A tryptophan, the bulkiest of side chains, lies on the strands that form this site on a bacterial ester cyclase, among other hydrophobic residues and charges of both signs. What does such a surface ask of a 78-residue helical minibinder?

Target: MAADQHEALIRAYIDEVFNGHRVKALEKYWDEDLTSHWLGMETIHGLPAWRAAMEGFFAAFPDAAYTLDDMFFAGDRGVWRGHWQATQQGDWQGIAASGRNVTWTVIIIGRFAGGKLREDWVELDRLGLFQQLGCIPTGS

Starting binder: HELAALAAALEEARDDREEAIDLLMRIIAAIMEEFPPSEESDEIAIEAARLIRQYERGYIDDEDFEEFIERLDRFISS

Folding the sequences together gives this model.
Amino acid sequence: MAADQHEALIRAYIDEVFNGHRVKALEKYWDEDLTSHWLGMETIHGLPAWRAAMEGFFAAFPDAAYTLDDMFFAGDRGVWRGHWQATQQGDWQGIAASGRNVTWTVIIIGRFAGGKLREDWVELDRLGLFQQLGCIPTGS
Amino acid sequence: HELAALAAALEEARDDREEAIDLLMRIIAAIMEEFPPSEESDEIAIEAARLIRQYERGYIDDEDFEEFIERLDRFISS
């Protein structure tokens, strides 16, 4: 029962926010006091900071599209794996707009409380993404 | 335990990218289903996710794989 509800929440989150770019809808999916751990990057605390991060992302990648590859849910935890495809049309993370079409994988482990995401851990292919954007040397 | 069977299958499938990714996702799910949440179980799930990322890039670091297997085996045995 709870796992079914958590799966439905994440599917709606993916549709509305990841693919719909409706950042104002984040409060439907996330606790106000959330923590999002971006592995190899700064941890984000609280919904206002998370909203700003997502706004910046979609401003830089206005065509960002997410494809869900797999998911599992059990108890108060879930994991979903997918990939983004996007074109960098704006500055992002200190990287000037490159105009490049990029794709990268991401795995997210989430913890639910009160029917919403309370905490997540985001593992993305940061090295591969930055190589595609042309800001780090490939393999050499 | 289901987790022990998945760990053994992962060692057998080490060089099969698609099967290894599937097994690692199932290992994360089994940790969530079979064990109470803890700092250790969360960390092992995160390590599994990092290996999936390596497989998706077409690259697997042998030391990372061996360390994960050793950690997972210790977790199962505790």

Every structure and every effect on binding here comes from computation, not experiment. Substitutions are always in the binder, and each design is built on and compared with the current lead, initially the starting binder.

## Positions 56 and 57

What do E56R and R57K do in helix 3? They are predicted to be harmful. Glu56 pairs with the target's Arg81 and hydrogen-bonds to its Thr105; arginine reaches the target's Asp69 but loses that hydrogen bond and probably repels Arg81. Lys57 keeps the salt bridge to the target's Asp125 but gives up Leu127 and Gln131.

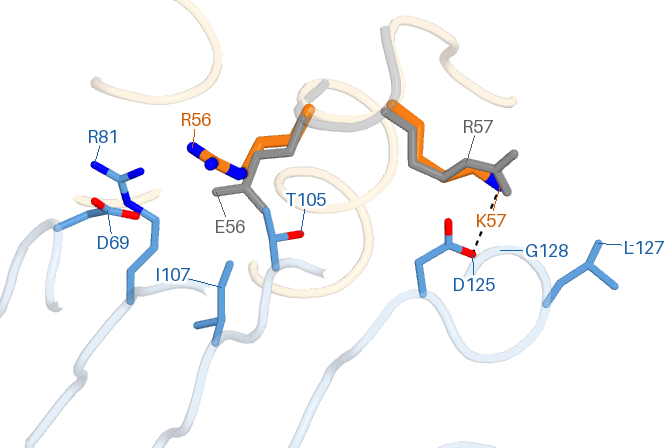
E56R and R57K near the target's Arg81 and Asp125, with old side chains gray, new ones orange and target residues blue. These views use one predicted model apiece and draw its polar contacts as dashes; some don't hold up in repeat predictions, and the text doesn't count them.

## Positions 33 and 57

What if R57K accompanies E33L in helix 2? The design is predicted to bind worse. Leucine touches the target's Ala74 just as glutamate does, so suspicion falls on the shorter lysine, which again misses Leu127 and Gln131.

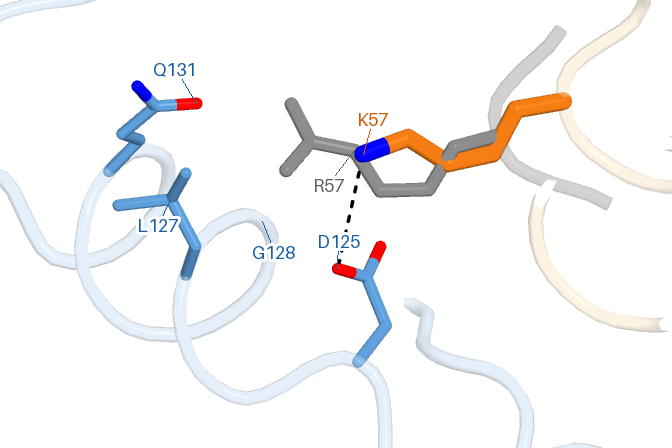
R57K with the target's Asp125, Leu127 and Gln131.

## Positions 33 and 37

How about E33Y with P37M, in the loop after helix 2? A weaker binder is expected. Methionine rests against the target's Arg77, which proline only grazes, but tyrosine abandons Ala74. Either substitution could be responsible.

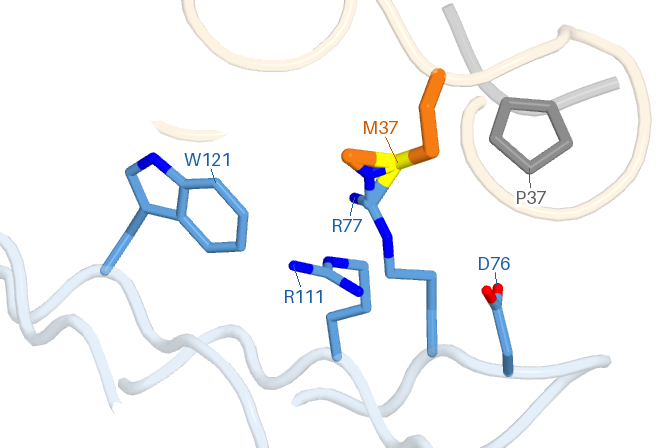
P37M with the target's Asp76 and Arg77.

## Aspartate in the loop

And P37D alone? It is predicted to be helpful, and this design becomes the current lead. Aspartate makes no lasting target contact, although the binder's Met25 now reaches the target's Met71, and its Met32 reaches Trp121. The benefit may be indirect, through a loop freed from proline's constraint.

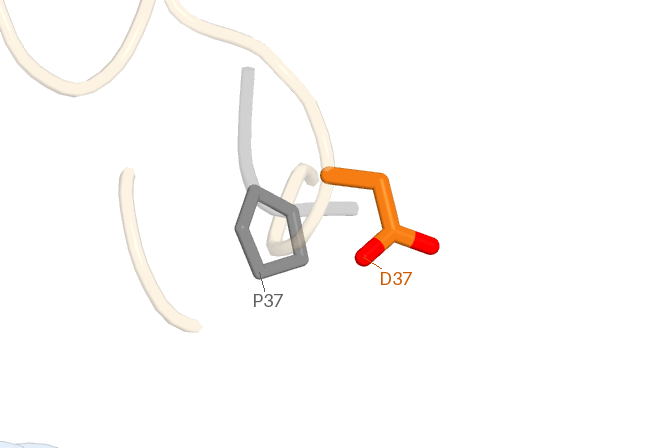
P37D, with the old binder laid onto the new pose.

## Positions 44 and 50

Do the conservative helix 3 substitutions I44L and R50K matter? Together they are predicted to be harmful. Neither residue at 44 engages the target. Lys50 touches the target's Glu123 without arginine's salt bridge, a possible cost, though this pair cannot establish it.

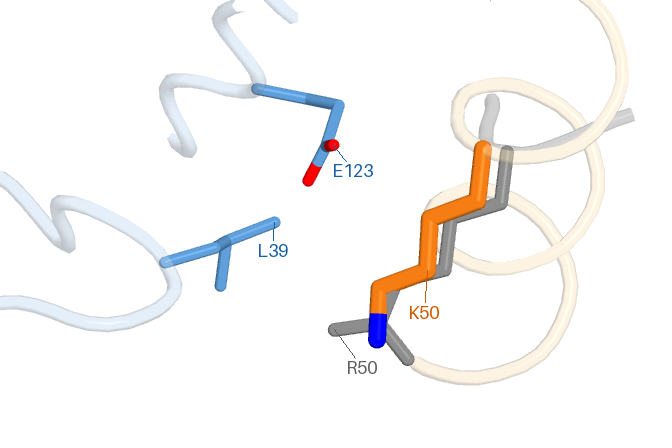
R50K with the target's Leu39 and Glu123.

## Positions 32 and 50

What happens when R50K joins M32F in helix 2? This design is predicted to bind better, and both substitutions enter the current lead. Phenylalanine keeps methionine's contacts with the target's Arg77 and Ile109, while losing Trp121 and a backbone hydrogen bond to Arg77. A rigid ring may suit these side chains, but the contacts alone do not explain the gain.

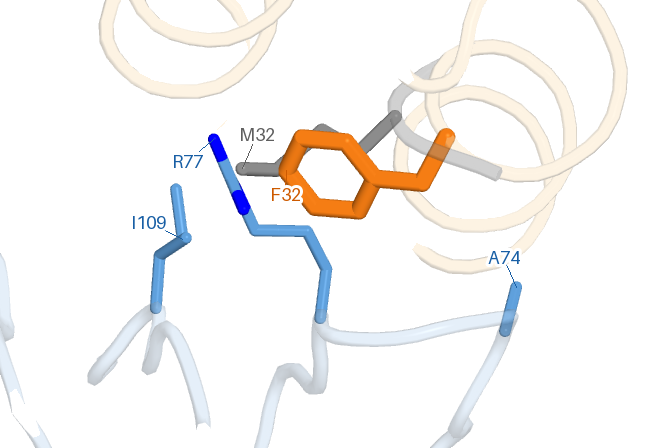
M32F with the target's Arg77 and Ile109, the old binder laid onto the new pose.

## Positions 19 and 56

What follows from E19R in helix 2 with E56Q? A stronger binder is expected, and the current lead takes both. Position 19 stays clear of the target. Neutral glutamine surrenders the salt bridge to the target's Arg81 but still hydrogen-bonds to Thr105. Meanwhile the binder's Arg53 gains hydrogen bonds to Thr105 and the backbone of Glu123, which may outweigh the loss.

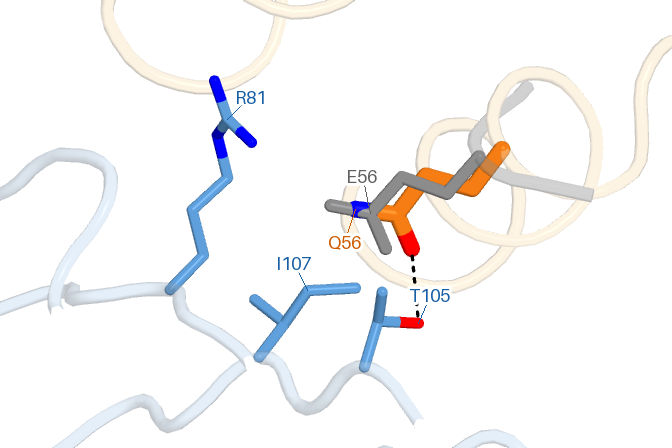
E56Q with the target's Arg81 and Thr105.

## Positions 25 and 53

What of M25E in helix 2 with R53A in helix 3? They are predicted to be very harmful. Met25 spreads across the target's Asp70, Phe72, Val79, Trp80 and Arg81. Glutamate pairs with Arg81 and keeps Phe72, but loses Val79 and Trp80 and brings negative charge beside Asp70. Alanine forfeits Arg53's hydrogen bonds and its salt bridge to the target's Glu123.

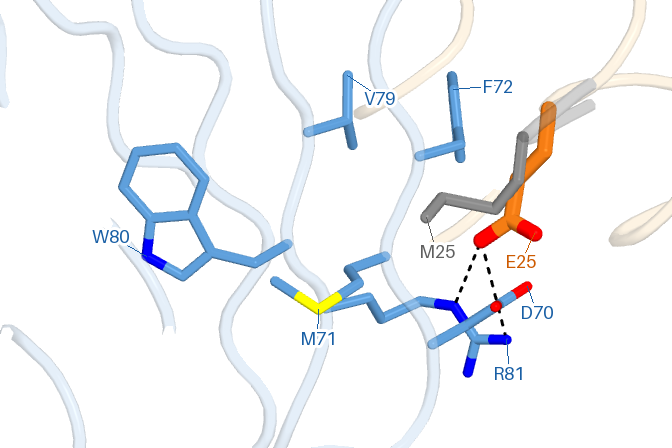
M25E with the target's Asp70, Phe72, Val79 and Arg81.

## Positions 21 and 53

How does I21Q in helix 2 fare with R53N? The design is predicted to bind worse. Glutamine loses isoleucine's contact with the target's Arg81. Asparagine still hydrogen-bonds to Thr105 and the Glu123 backbone, but lacks the salt bridge and no longer reaches Leu124, plausibly because it is short.

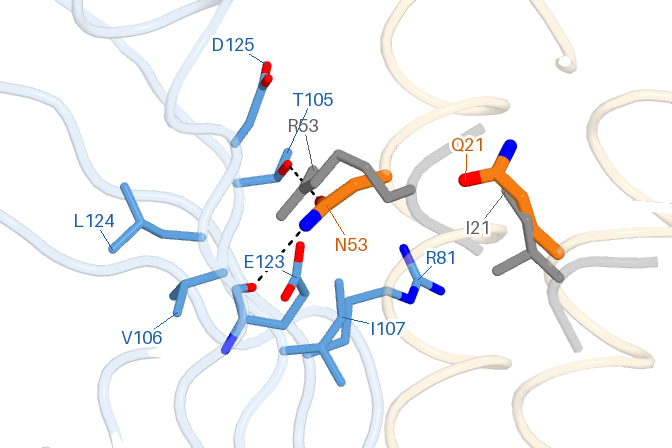
R53N and I21Q with the target's Arg81, Thr105 and Glu123.

## Positions 45 and 53

What about A45L and R53E, both in helix 3? A much weaker binder is expected. Leucine, like alanine, merely brushes the target. Glu53 makes hydrogen bonds, but replaces an attraction to the target's Glu123 with a like charge beside Asp125, the likelier problem.

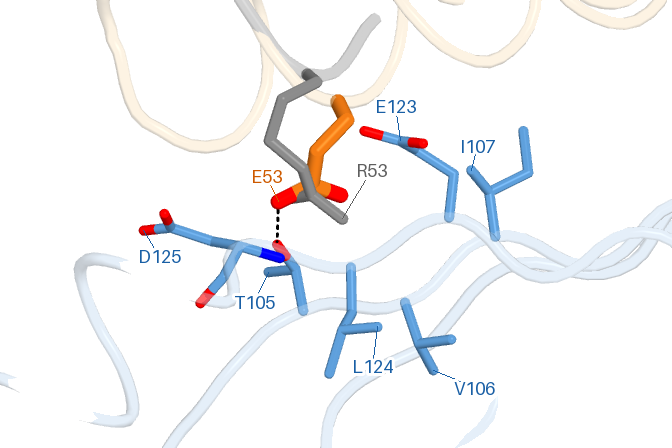
R53E with the target's Thr105, Glu123 and Asp125.

## Positions 29 and 32

How does helix 2 respond to A29G and F32M? The pair is predicted to be very harmful. Glycine lacks the methyl group that meets the target's Phe72, and it also tends to destabilize helices. Methionine keeps Arg77 but exchanges Ile109 for Gly78 and Val79. Both could contribute.

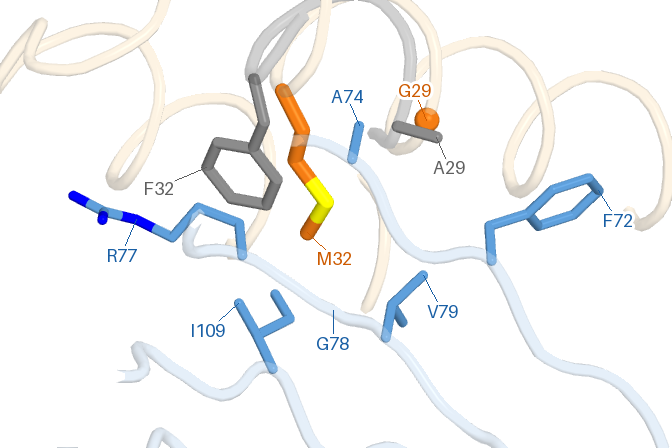
F32M and A29G with the target's Phe72, Arg77 and Ile109.

## Position 66

Does E66D in helix 4 make a difference? It is predicted to be harmless, and the current lead stands. The charge is preserved, and neither side chain has a stable contact with the target.

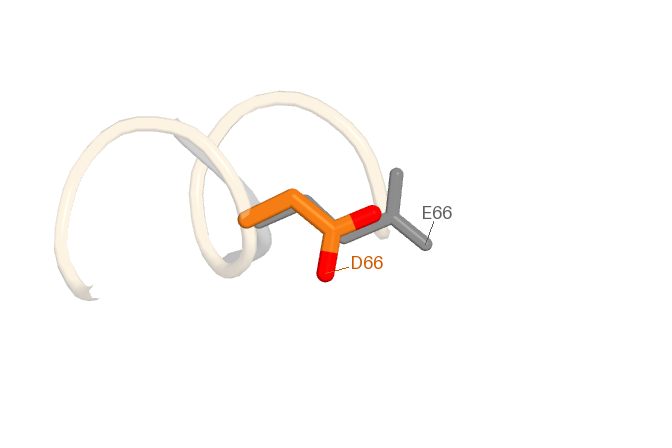
Close-up of E66D.

## Positions 42 and 46

What do D42P and I46V bring to helix 3? The design is predicted to bind worse. Valine keeps the target's Trp121 and adds Leu39. Proline touches Arg77 and Trp121 but cannot reproduce aspartate's salt bridge to Arg77, which may cost more than the new contacts return.

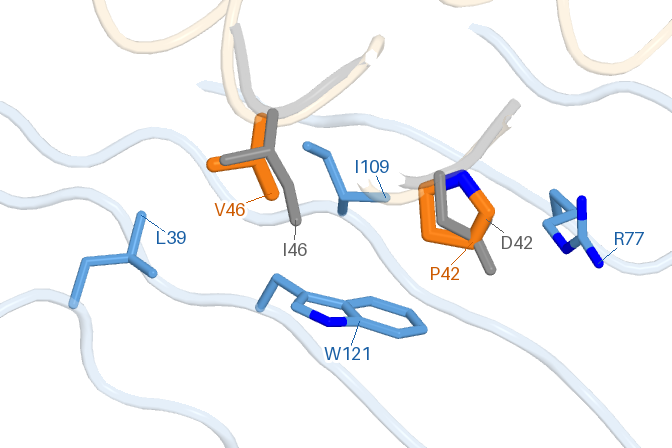
I46V and D42P with the target's Leu39, Arg77 and Trp121.

## Positions 25 and 33

And M25L with E33K? A far weaker binder is expected. Branched leucine retains most of methionine's contacts but misses the target's Trp80, while lysine scarcely reaches Ala74. The binder's Arg53 also loses its hydrogen bonds, suggesting that the disturbance spreads to helix 3.

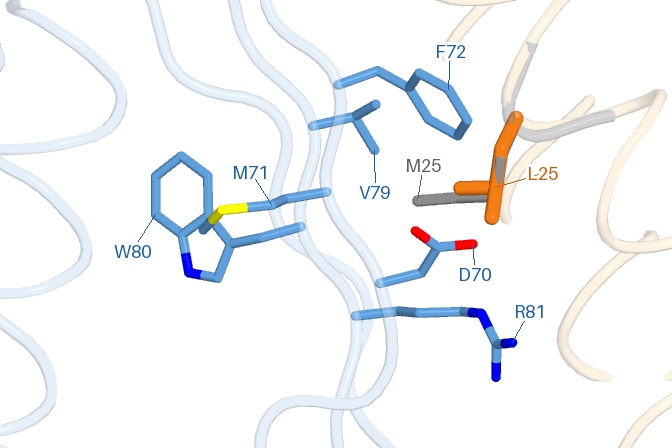
M25L with the target's Phe72, Val79 and Trp80.

## Positions 26 and 32

What comes of R26N and F32E in helix 2? They are predicted to be very harmful. The complex cannot be modelled reliably, so the new contacts are unknown. In the current lead, Arg26 lies against the target's Phe72 and Phe32 against Arg77 and Ile109; a carboxylate probably suits that isoleucine poorly.

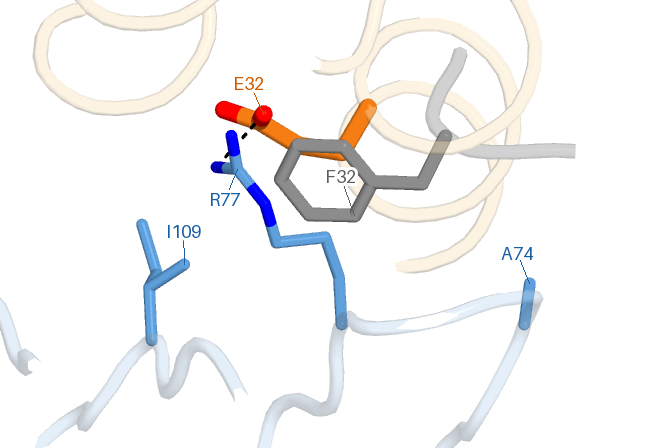
F32E with the target's Arg77 and Ile109.

## Positions 32 and 53

How do F32Y and R53Q compare? They are predicted to be harmless, leaving the current lead in place. Tyrosine preserves the ring's contacts with the target's Arg77 and Ile109. Glutamine keeps the hydrogen bonds to Thr105 and the Glu123 backbone without a salt bridge, suggesting that reach and hydrogen bonding can suffice here.

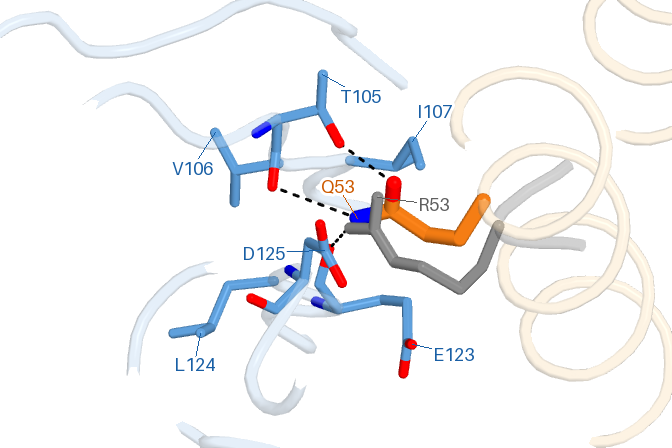
R53Q with the target's Thr105, Glu123 and Asp125.

## Positions 29 and 49

What happens with A29V in helix 2 and A49Y in helix 3? The design is predicted to bind far worse. No dependable arrangement of the complex emerges. The alanines sit against the target's Phe72 and Ile107, respectively, so larger side chains may push the helices away.

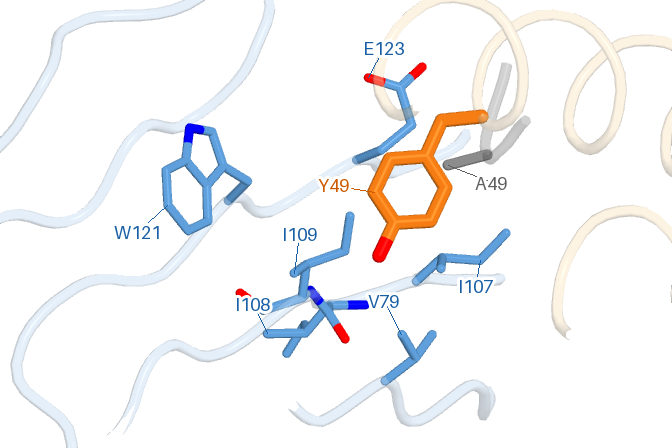
A49Y with the target's Val79, Ile107 and Trp121.

## Position 28

What does I28D do in helix 2? On its own it is predicted to be very harmful. Isoleucine meets the target's Val79, and with aspartate the binder's placement becomes uncertain. Burying a charge against hydrophobic surface is the likely penalty.

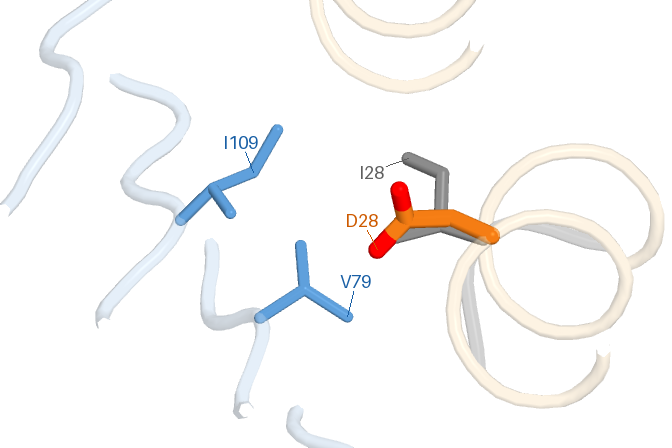
I28D with the target's Val79 and Ile109, the variant laid onto the earlier design's pose.

## What the target asks for

The best design carries E19R, M32F, P37D, R50K and E56Q. It has a confidently modelled interface and is predicted to bind far better than the starting binder.

Final binder: HELAALAAALEEARDDRERAIDLLMRIIAAIFEEFPDSEESDEIAIEAAKLIRQYQRGYIDDEDFEEFIERLDRFISS

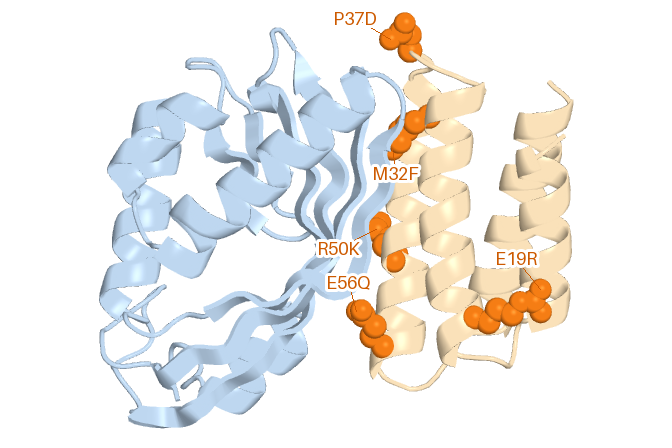
The final complex, with the target pale blue, the binder pale orange and side chains that differ from the start as orange spheres.

On binder helix 2, the predictions favor hydrophobic side chains over the target's Phe72, Val79 and Ile109: methionine at 25, isoleucine at 28 and an aromatic ring at 32. Small alanines appear to suit 29 and 49, and aspartate is preferred to proline at loop position 37.

On helix 3, they favor Asp42 opposite the target's Arg77, a long hydrogen-bond donor such as arginine or glutamine at 53, Gln56 by Thr105, and Arg57 by Asp125. They argue against acidic residues at 25, 28, 32 and 53, and against glycine or extra bulk at the two alanines' interface. Apart from those at 28 and 37, these preferences rest on paired substitutions and remain inferences.